# Case study: a helical minibinder against a MarR family regulator

The target is a DNA-binding MarR family transcriptional regulator from Alphaproteobacteria: MARMEQLAWDIGETSHALRRAFDRRAAELGITRAQWRVLARLDLQPGQRQVDLAERMDIEPITLCRIVDKLEEANLVERRRDPGDRRAWQLYLSDSAAPLVTKLHALADRFSAEIFGSLDRAEVERTRALLATIRNNITGLAPVAKASA

The starting design is a 63-residue minibinder: PLEKYSPIYEAFGMSPEQRFGFFYNHAVEILEEEGLADDVDLVDELSLELEDEFYAELRRARQ

The predicted pose of the binder on its target:
């Protein structure tokens, strides 16, 4: 059972556990997972076109539209016409979203400290290096040519 | 940094972003048949349930 397959499963389980634990903490903000993901992406990159954001989140445009409708109703997001394409909407955070985005960042910081803060710094850096090596090895197995589709 | 820890679960064809979308889209698909897909809270709740069952099955398959 000390096979390399076990490491792969452990990585996957750890990634899922981290995501799910954060989702539970973020639910305390009073918004859905889809909603805070939209807010976080618009905080990072304001003015994204609605169709481009849907593609980036890997959801259907109509699905994102429903999410944005609720965010707009809550005065957390604004739609503005793309000046270069009047048929397209660009998405922005409303000023009213700033406190919620601040709480989300504070939650992420506290979560990170809670999960990783007891770990030895040298072990953390070694783990990061091992994961980077694994990603590089994977890139060598699956060349970029598959992503051209 | 969480997205960088799932290279082997990519064998199921999903990055962290695709994983969110995969279960969310399935929840929408199910709820659309009931006319409930506009309920973003319900979609989110079902999406989580679908994701949890997926990983529970993965754990069972490991044993």
């Amino acid at each position: 059972m000390a096979r390399m397959e076990q490491l792969a499963w452990d990585i996957g389980e750890t990634s899922h556990a981290l995501r799910r634990a954060f989702d539970r903490r973020a639910a305390e903000l009073g918004i859905t997972r889809a909603q805070w993901r939209v807010l976080a992406r618009l905080d990072l990159q304001p003015g994204q076109r609605q169709v481009d954001l849907a593609e980036r989140m890997d959801i259907e445009p109509i699905t994102l539209c429903r999410i944005v409708d609720k965010l707009e109703e809550a005065n957390l997001v604004e739609r503005r016409r793309d000046p270069g394409d009047r048929r397209a909407w660009q998405l922005y955070l409303s000023d009213s979203a700033a406190p919620l985005v601040t709480k989300l960042h504070a939650l992420a910081d506290r979560f990170s400290a809670e999960i990783f803060g007891s770990l030895d710094r040298a072990e953390v850096e070694r783990t990061r290096a091992l994961l980077a090596t694994i990603r590089n090895n994977i890139t060598g197995l699956a060349p970029v040519a598959k992503a051209s589709a | 940094p969480l997205e960088k820890y799932s290279p082997i679960y990519e064998a199921f064809g999903m990055s962290p972003e695709q994983r969110f979308g995969f279960f969310y889209n399935h929840a929408v698909e199910i709820l659309e048949e009931e006319g409930l897909a506009d309920d973003v809270d319900l979609v989110d709740e079902l999406s989580l349930e679908l994701e949890d069952e997926f990983y529970a099955e993965l754990r069972r398959a490991r044993q």

## The site

The starting binder meets the target with its second and third helices. On the second, F20 and Y24 cover a largely nonpolar patch made by target A34, M57, I59 and I67. Nearby, the binder's acidic side chains pair with target arginines R20, R33, R41 and R66. The end of the third helix lies against target H16, E13 and W9.

All structures here are models, and every effect on binding comes from calculation rather than experiment. Each trial makes three swaps in the binder and is compared with the current lead, the best design up to that point.

## Trial 1: I8M, P16D, G21A

I8M, P16D and G21A are together predicted to improve binding. Binder D16 forms salt bridges with target R19 and R37, which proline could not do. Binder M8 reaches target W9, and A21 rests on target D58, which glycine only grazed. Binder D38 loses its salt bridge to target R66, but the added contacts plausibly outweigh this. All three swaps are carried forward in the new lead.

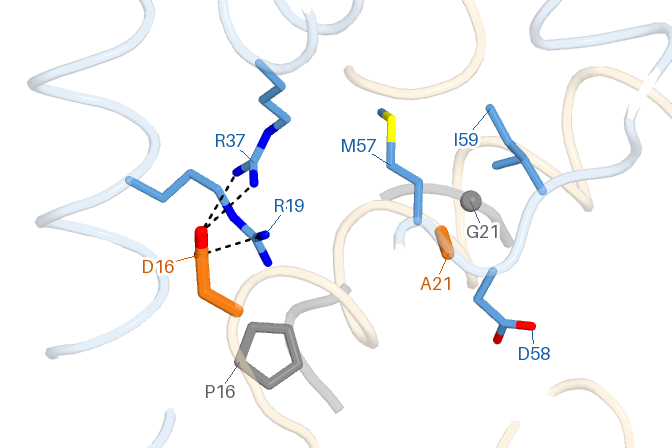
G21A and P16D near target R19, R37 and D58, with old side chains gray, new ones orange and target residues blue. In every panel, a dashed line is a polar contact in that particular model; only those that persist from model to model count as bonds in the text.

## Trial 2: E17W, Q18Y, Y24L

With E17W, Q18Y and Y24L, predicted binding is much weaker, and no reliable pose emerges. Tryptophan puts a large ring where binder E17 paired with target R37 and R41. Leucine may be too short to span target A34, T63 and I67 as tyrosine did. Binder Q18 had no steady contact to lose. The current lead stays.

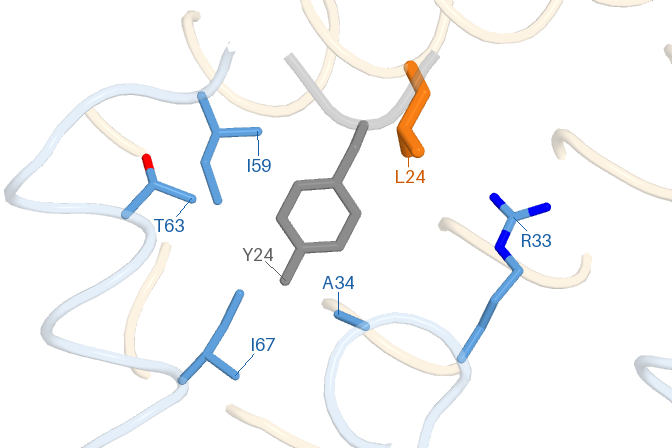
Y24L, overlaid on the earlier pose, with target A34, I59, T63 and I67.

## Trial 3: R19K, A37I, L48V

The predicted effect of R19K, A37I and L48V is negative, so they are dropped. Binder K19 lies against target R19, without the old hydrogen bond to target S15. The shorter V48 keeps target R20 but no longer reaches R33. Binder I37 gains packing on target R66, while E32 loses its salt bridge there. The losses appear to dominate.

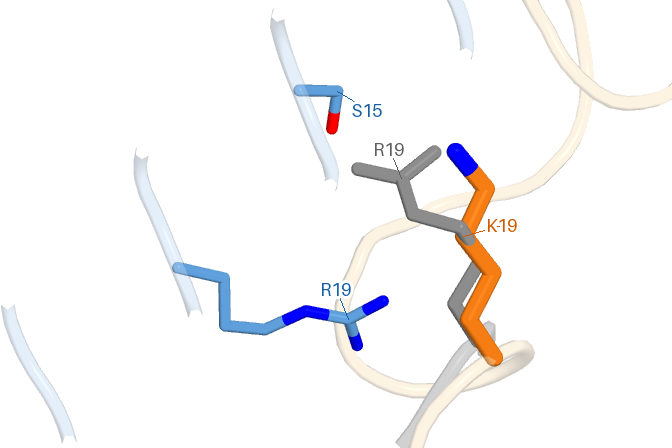
R19K beside target S15 and R19.

## Trial 4: F12Y, E17Y, F20L

F12Y, E17Y and F20L are predicted to impair binding severely, leaving the binder's placement uncertain. Binder F20 lay across target R33, A34 and R37, and leucine offers less flat surface to arginine side chains. Position 17 gives up its salt bridges, and position 12 adds a hydroxyl near target A8, W9 and G12. None is kept.

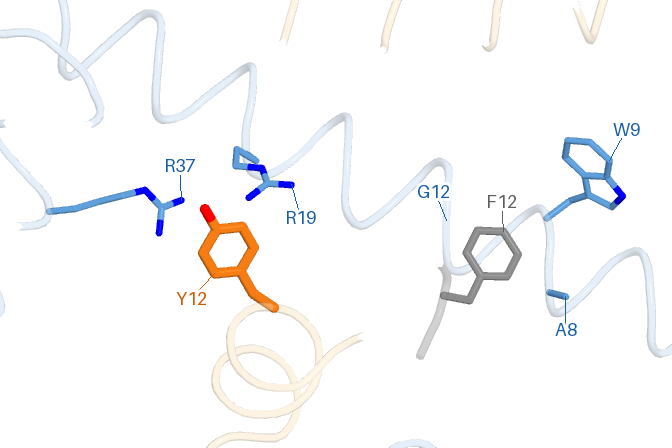
F12Y, superimposed on the earlier pose, near target A8, W9 and G12.

## Trial 5: Y24K, V40E, A61D

Predicted binding is far weaker with Y24K, V40E and A61D, and the model cannot settle on a pose. Binder Y24 and V40 both packed on target I67, so charging both probably strips that nonpolar side chain of suitable cover, even with target R66 and K70 nearby. Binder A61 had no regular partner. The lead is unchanged.

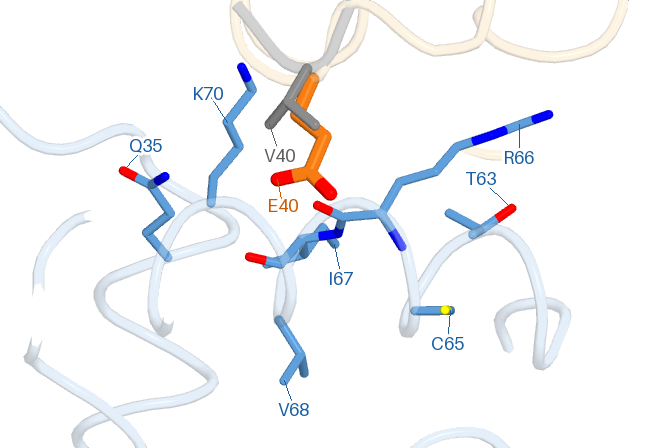
V40E, placed on the earlier pose, among target R66, I67 and K70.

## Trial 6: N25Y, V28Y, D38Y

N25Y, V28Y and D38Y have a strongly negative predicted effect, with no trustworthy pose, and are discarded. Binder N25 hydrogen-bonded to the backbone of target D58, a link the longer tyrosine is unlikely to reproduce. Binder V28 and D38 only brushed target T63 and R66, but light contact need not mean room for a ring.

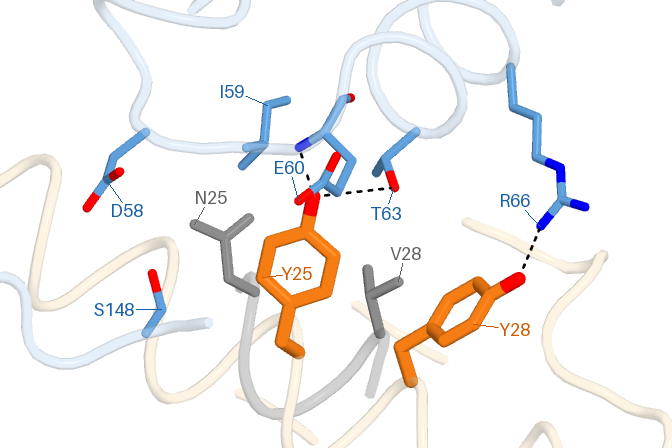
N25Y and V28Y near target D58, I59, E60 and T63.

## Trial 7: M8I, F20H, R62N

M8I, F20H and R62N are predicted to impair binding greatly, and the docking becomes uncertain. Position 8 merely returns to its starting residue, which points toward the other swaps. Histidine is smaller and more polar than the phenylalanine over target R33, A34 and R37. Asparagine probably cannot match binder R62's reach to target Q6 and W9. The lead stands.

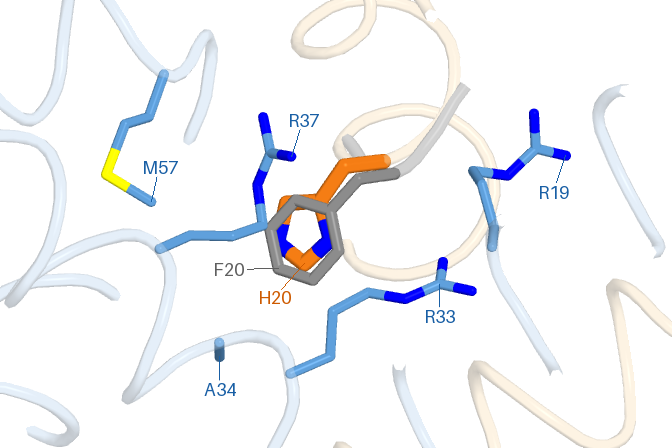
F20H with target R33, A34, R37 and M57.

## Trial 8: F12L, D16P, E17Q

F12L, D16P and E17Q leave predicted binding essentially unchanged. Binder positions 12 and 16 lose their steady contacts, and the salt bridges from both 16 and 17 disappear. Q17 instead hydrogen-bonds to target R37 and the backbone of M57, and packs on M57. These contacts may compensate, or the exposed salt bridges may contribute little. The current lead is retained.

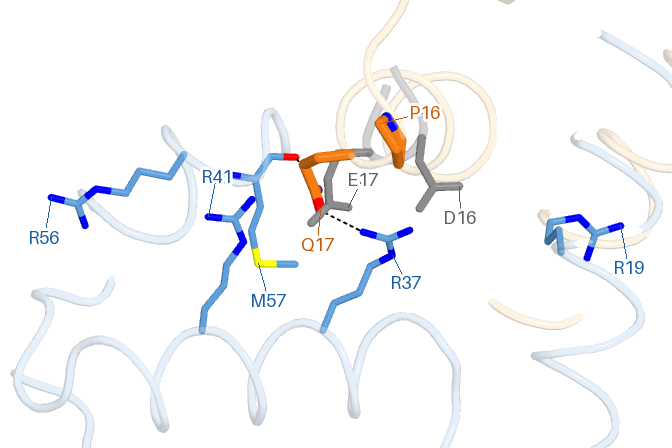
E17Q and D16P near target R19, R37, R41 and M57.

## Trial 9: D16N, A37Y, L58D

For D16N, A37Y and L58D, the predicted effect is sharply negative and the pose unresolved. Binder position 16 loses its charge beside target R19 and R37, though trial 8 tolerated that. Likelier causes are a bulky tyrosine near target R66 or an aspartate replacing the leucine on target W9. The set is rejected.

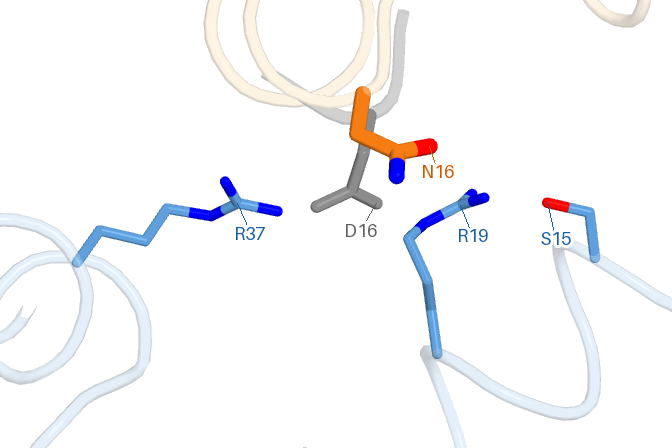
D16N beside target S15, R19 and R37.

## Trial 10: A37S, D38N, D52N

Predicted binding is weaker with A37S, D38N and D52N, which are not kept. Binder D52 formed a salt bridge with target R20, whereas neutral N52 hardly meets it. Binder N38 packs on target R66 and S37 still only skims it, while E32 loses its bridge there. Removing two acids plausibly suits this arginine-rich surface poorly.

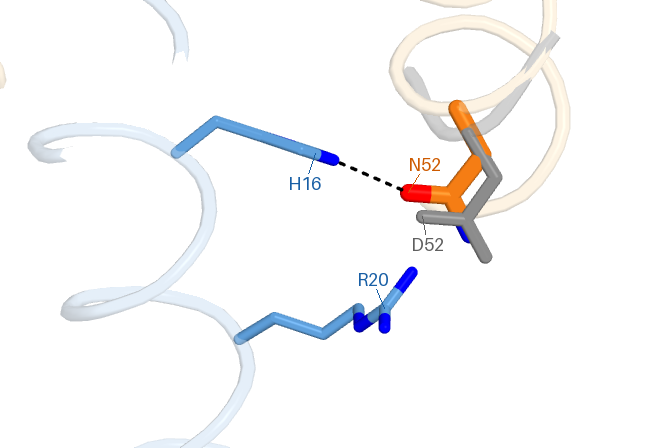
D52N next to target H16 and R20.

## Trial 11: E17R, N25D, S47K

E17R, N25D and S47K are predicted to impair binding heavily, and no dependable pose is found. Each risks repulsion. Binder R17 would face target R37 and R41, and K47 would face target R33, to which serine hydrogen-bonded. Binder D25 also cannot donate a side-chain hydrogen bond to the backbone of target D58. The lead holds.

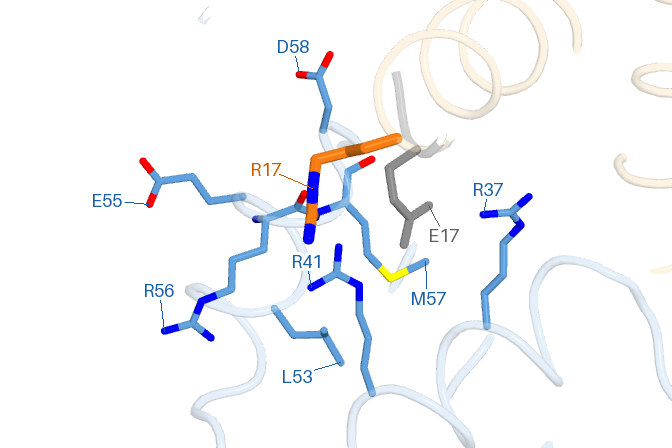
E17R, laid over the earlier pose, near target R37, R41 and M57.

## Trial 12: E17R, E32L, D44T

Combining E17R with E32L and D44T makes predicted binding much weaker, again without a clear pose. Besides reversing the charge at 17, the set removes binder E32's salt bridge to target R66 and alters D44, which hydrogen-bonded to the backbone of target R33. The binder probably complements the basic surface less well, and the swaps are dropped.

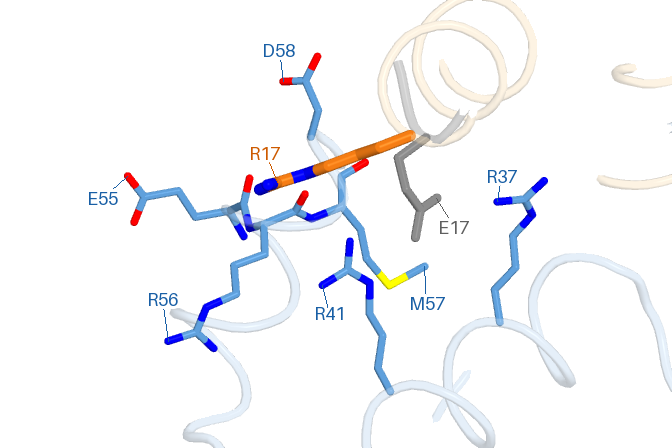
E17R, mapped onto the earlier pose, with target R37, R41 and R56.

## Trial 13: M8R, L58Q, R59H

M8R, L58Q and R59H have a negative predicted effect and are set aside. Binder R8 loses methionine's contact with target W9, and H59 lacks arginine's salt bridge to target E13. Binder Q58 still packs on W9, so the two lost contacts are the more evident explanation.

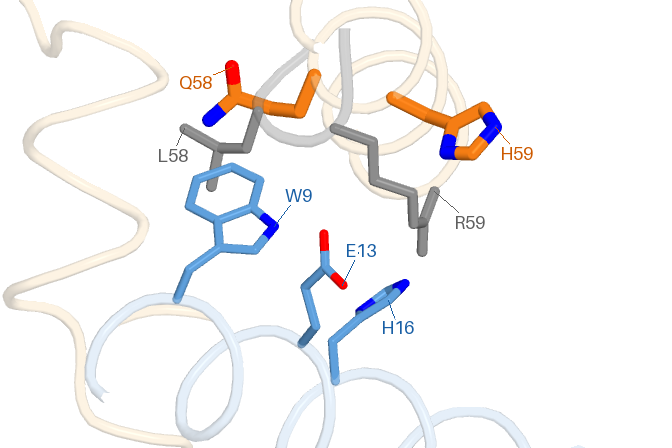
R59H and L58Q with target W9, E13 and H16.

## Trial 14: M8L, E17L, F20W

With M8L, E17L and F20W, predicted binding is weaker. Binder W20 extends its packing to target M57 and I59, and L17 trades salt bridges for contact with M57. However, the pose shifts, binder positions 8 and 12 leave target W9, and S47 loses its hydrogen bond to target R33. More local packing may come at a cost elsewhere. The lead remains.

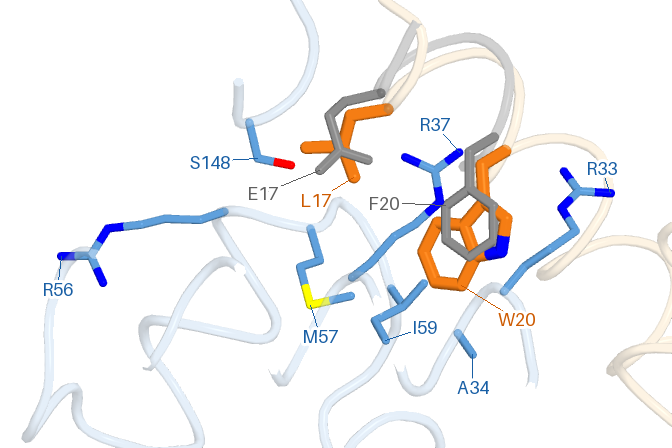
F20W and E17L near target R33, A34, R37, M57 and I59.

## Trial 15: Y24F, N25L, L58Q

The predicted effect of Y24F, N25L and L58Q is strongly negative, with the binding geometry in doubt. L58Q was compatible with a defined pose in trial 13, so suspicion falls on the other two. Binder L25 cannot hydrogen-bond to the backbone of target D58, and F24 lacks tyrosine's hydroxyl, although the contacts show no specific role for that group. Nothing is carried forward.

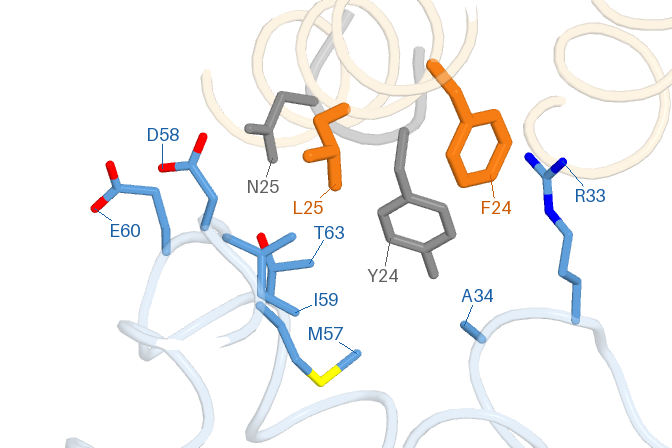
Y24F and N25L, overlaid on the earlier pose, with target A34, D58, I59 and T63.

## Trial 16: G13L, V28L, R62Y

G13L, V28L and R62Y are predicted to impair binding and are not adopted. Binder L13 finds no steady partner, while L28 gains packing on target T63. Binder Y62 stays on target W9 but loses arginine's hydrogen bond to Q6, and binder E51 loses a salt bridge to target R19. These mixed changes only partly explain the result.

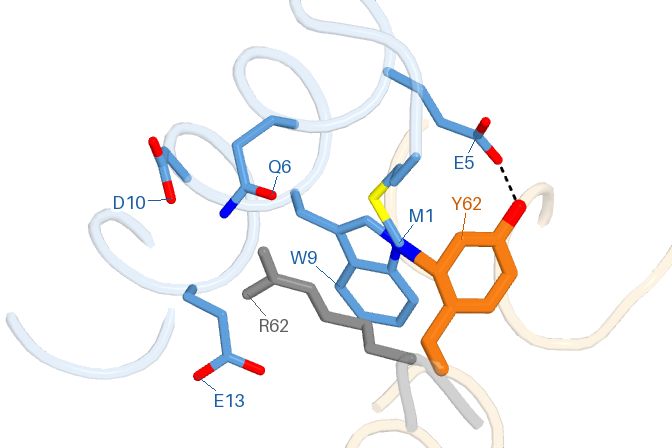
R62Y near target Q6, W9 and E13.

## Trial 17: F12I, F20L, V40Y

Predicted binding is far weaker for F12I, F20L and V40Y, and no convincing pose appears. The binder loses two aromatic rings, one by target W9 and one over target R33, A34 and R37. Tyrosine may also crowd the space that binder V40 filled against target R66, I67 and K70. The current lead stays.

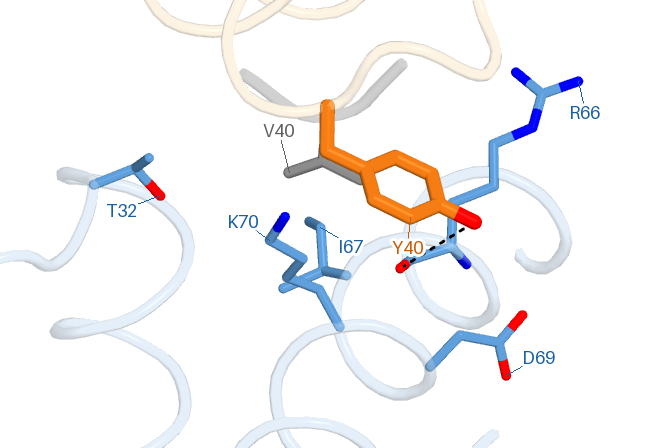
V40Y among target T32, R66, I67 and K70.

## Trial 18: F20I, D44L, L48S

F20I, D44L and L48S have a large negative predicted effect, and the model cannot place the binder reliably. All three original residues touched target R33: binder F20 and L48 by packing, D44 by a hydrogen bond to its backbone. Changing them together likely dismantles the cradle around this arginine. The swaps are discarded.

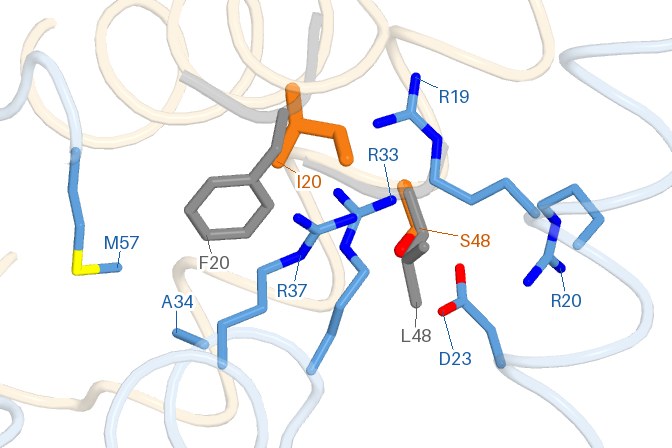
F20I and L48S, superimposed on the earlier pose, near target R20, R33, A34 and R37.

## Trial 19: A11F, G13V, E17D

A11F, G13V and E17D are predicted to improve binding greatly. Binder positions 11 and 13 had no steady contacts. Now F11 packs on target R19 and V13 on target F22, W36 and L104, and their backbones hydrogen-bond to target R19 and R41, respectively. Binder D17 keeps the salt bridges to target R37 and R41 and adds packing on M57.

The pose shifts: binder F12 leaves target W9, D16 loses its bridge to target R37, and Y5 reaches target L44 and H105. Burying this additional nonpolar surface probably drives the gain, though no single swap can be credited. This becomes the current lead.

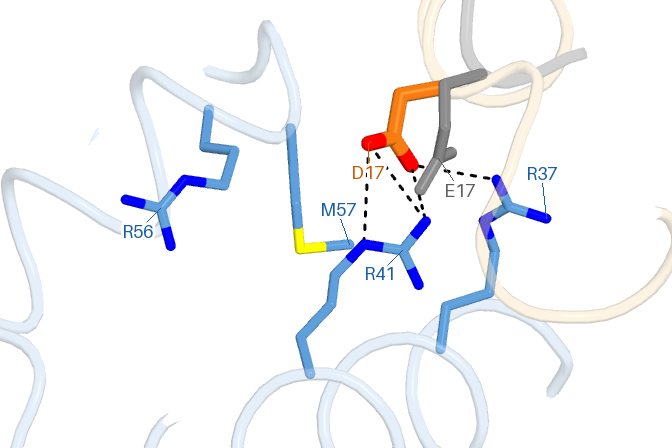
E17D with target R37, R41, R56 and M57.

## The resulting design

The best design overall carries I8M, A11F, G13V, P16D, E17D and G21A: PLEKYSPMYEFFVMSDDQRFAFFYNHAVEILEEEGLADDVDLVDELSLELEDEFYAELRRARQ

Its interface is modelled with confidence, and predicted binding is much stronger than at the start.

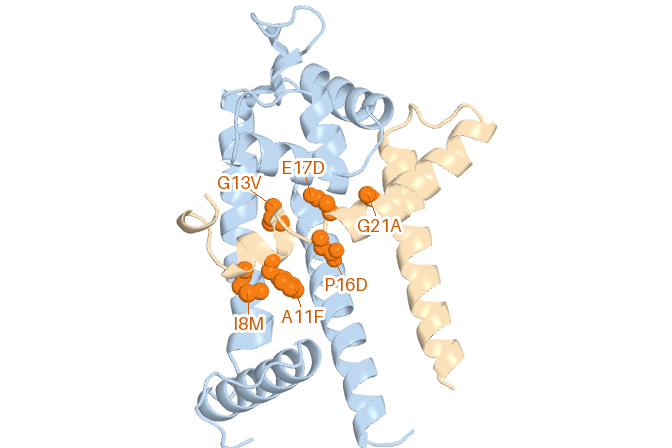
The whole final complex, with the target pale blue, the binder pale orange and side chains that differ from the start as orange spheres.

## What this target wants from a binder

The predictions favor hydrophobic side chains on the binder's first helix that reach the target's nonpolar surface. Binder F12 meets target L18, F22 and F111, V13 meets W36 and L104, and M14 meets A40 and L44, with Y5, Y9 and F11 extending the contact. Placement seems to matter as much as greasiness, since leucine at 13 found no partner in a different background.

In the middle, they favor aromatic F20 and Y24 over target A34, the amide of N25 at the backbone of target D58, compact V40, and L48 against target R20 and R33. Acids at binder positions 16, 17, 32, 44, 51 and 52 suit the basic surface, although 16 and 17 tolerated neutral residues in one combination. Binder R62 suits target Q6, W9 and E13.

Because swaps came in groups, the cautions are inferences. The predictions disfavor added positive charge facing the target's arginines, smaller side chains at 20, charges over target I67, and large rings at 17 or at 25, 28, 37, 38 and 40.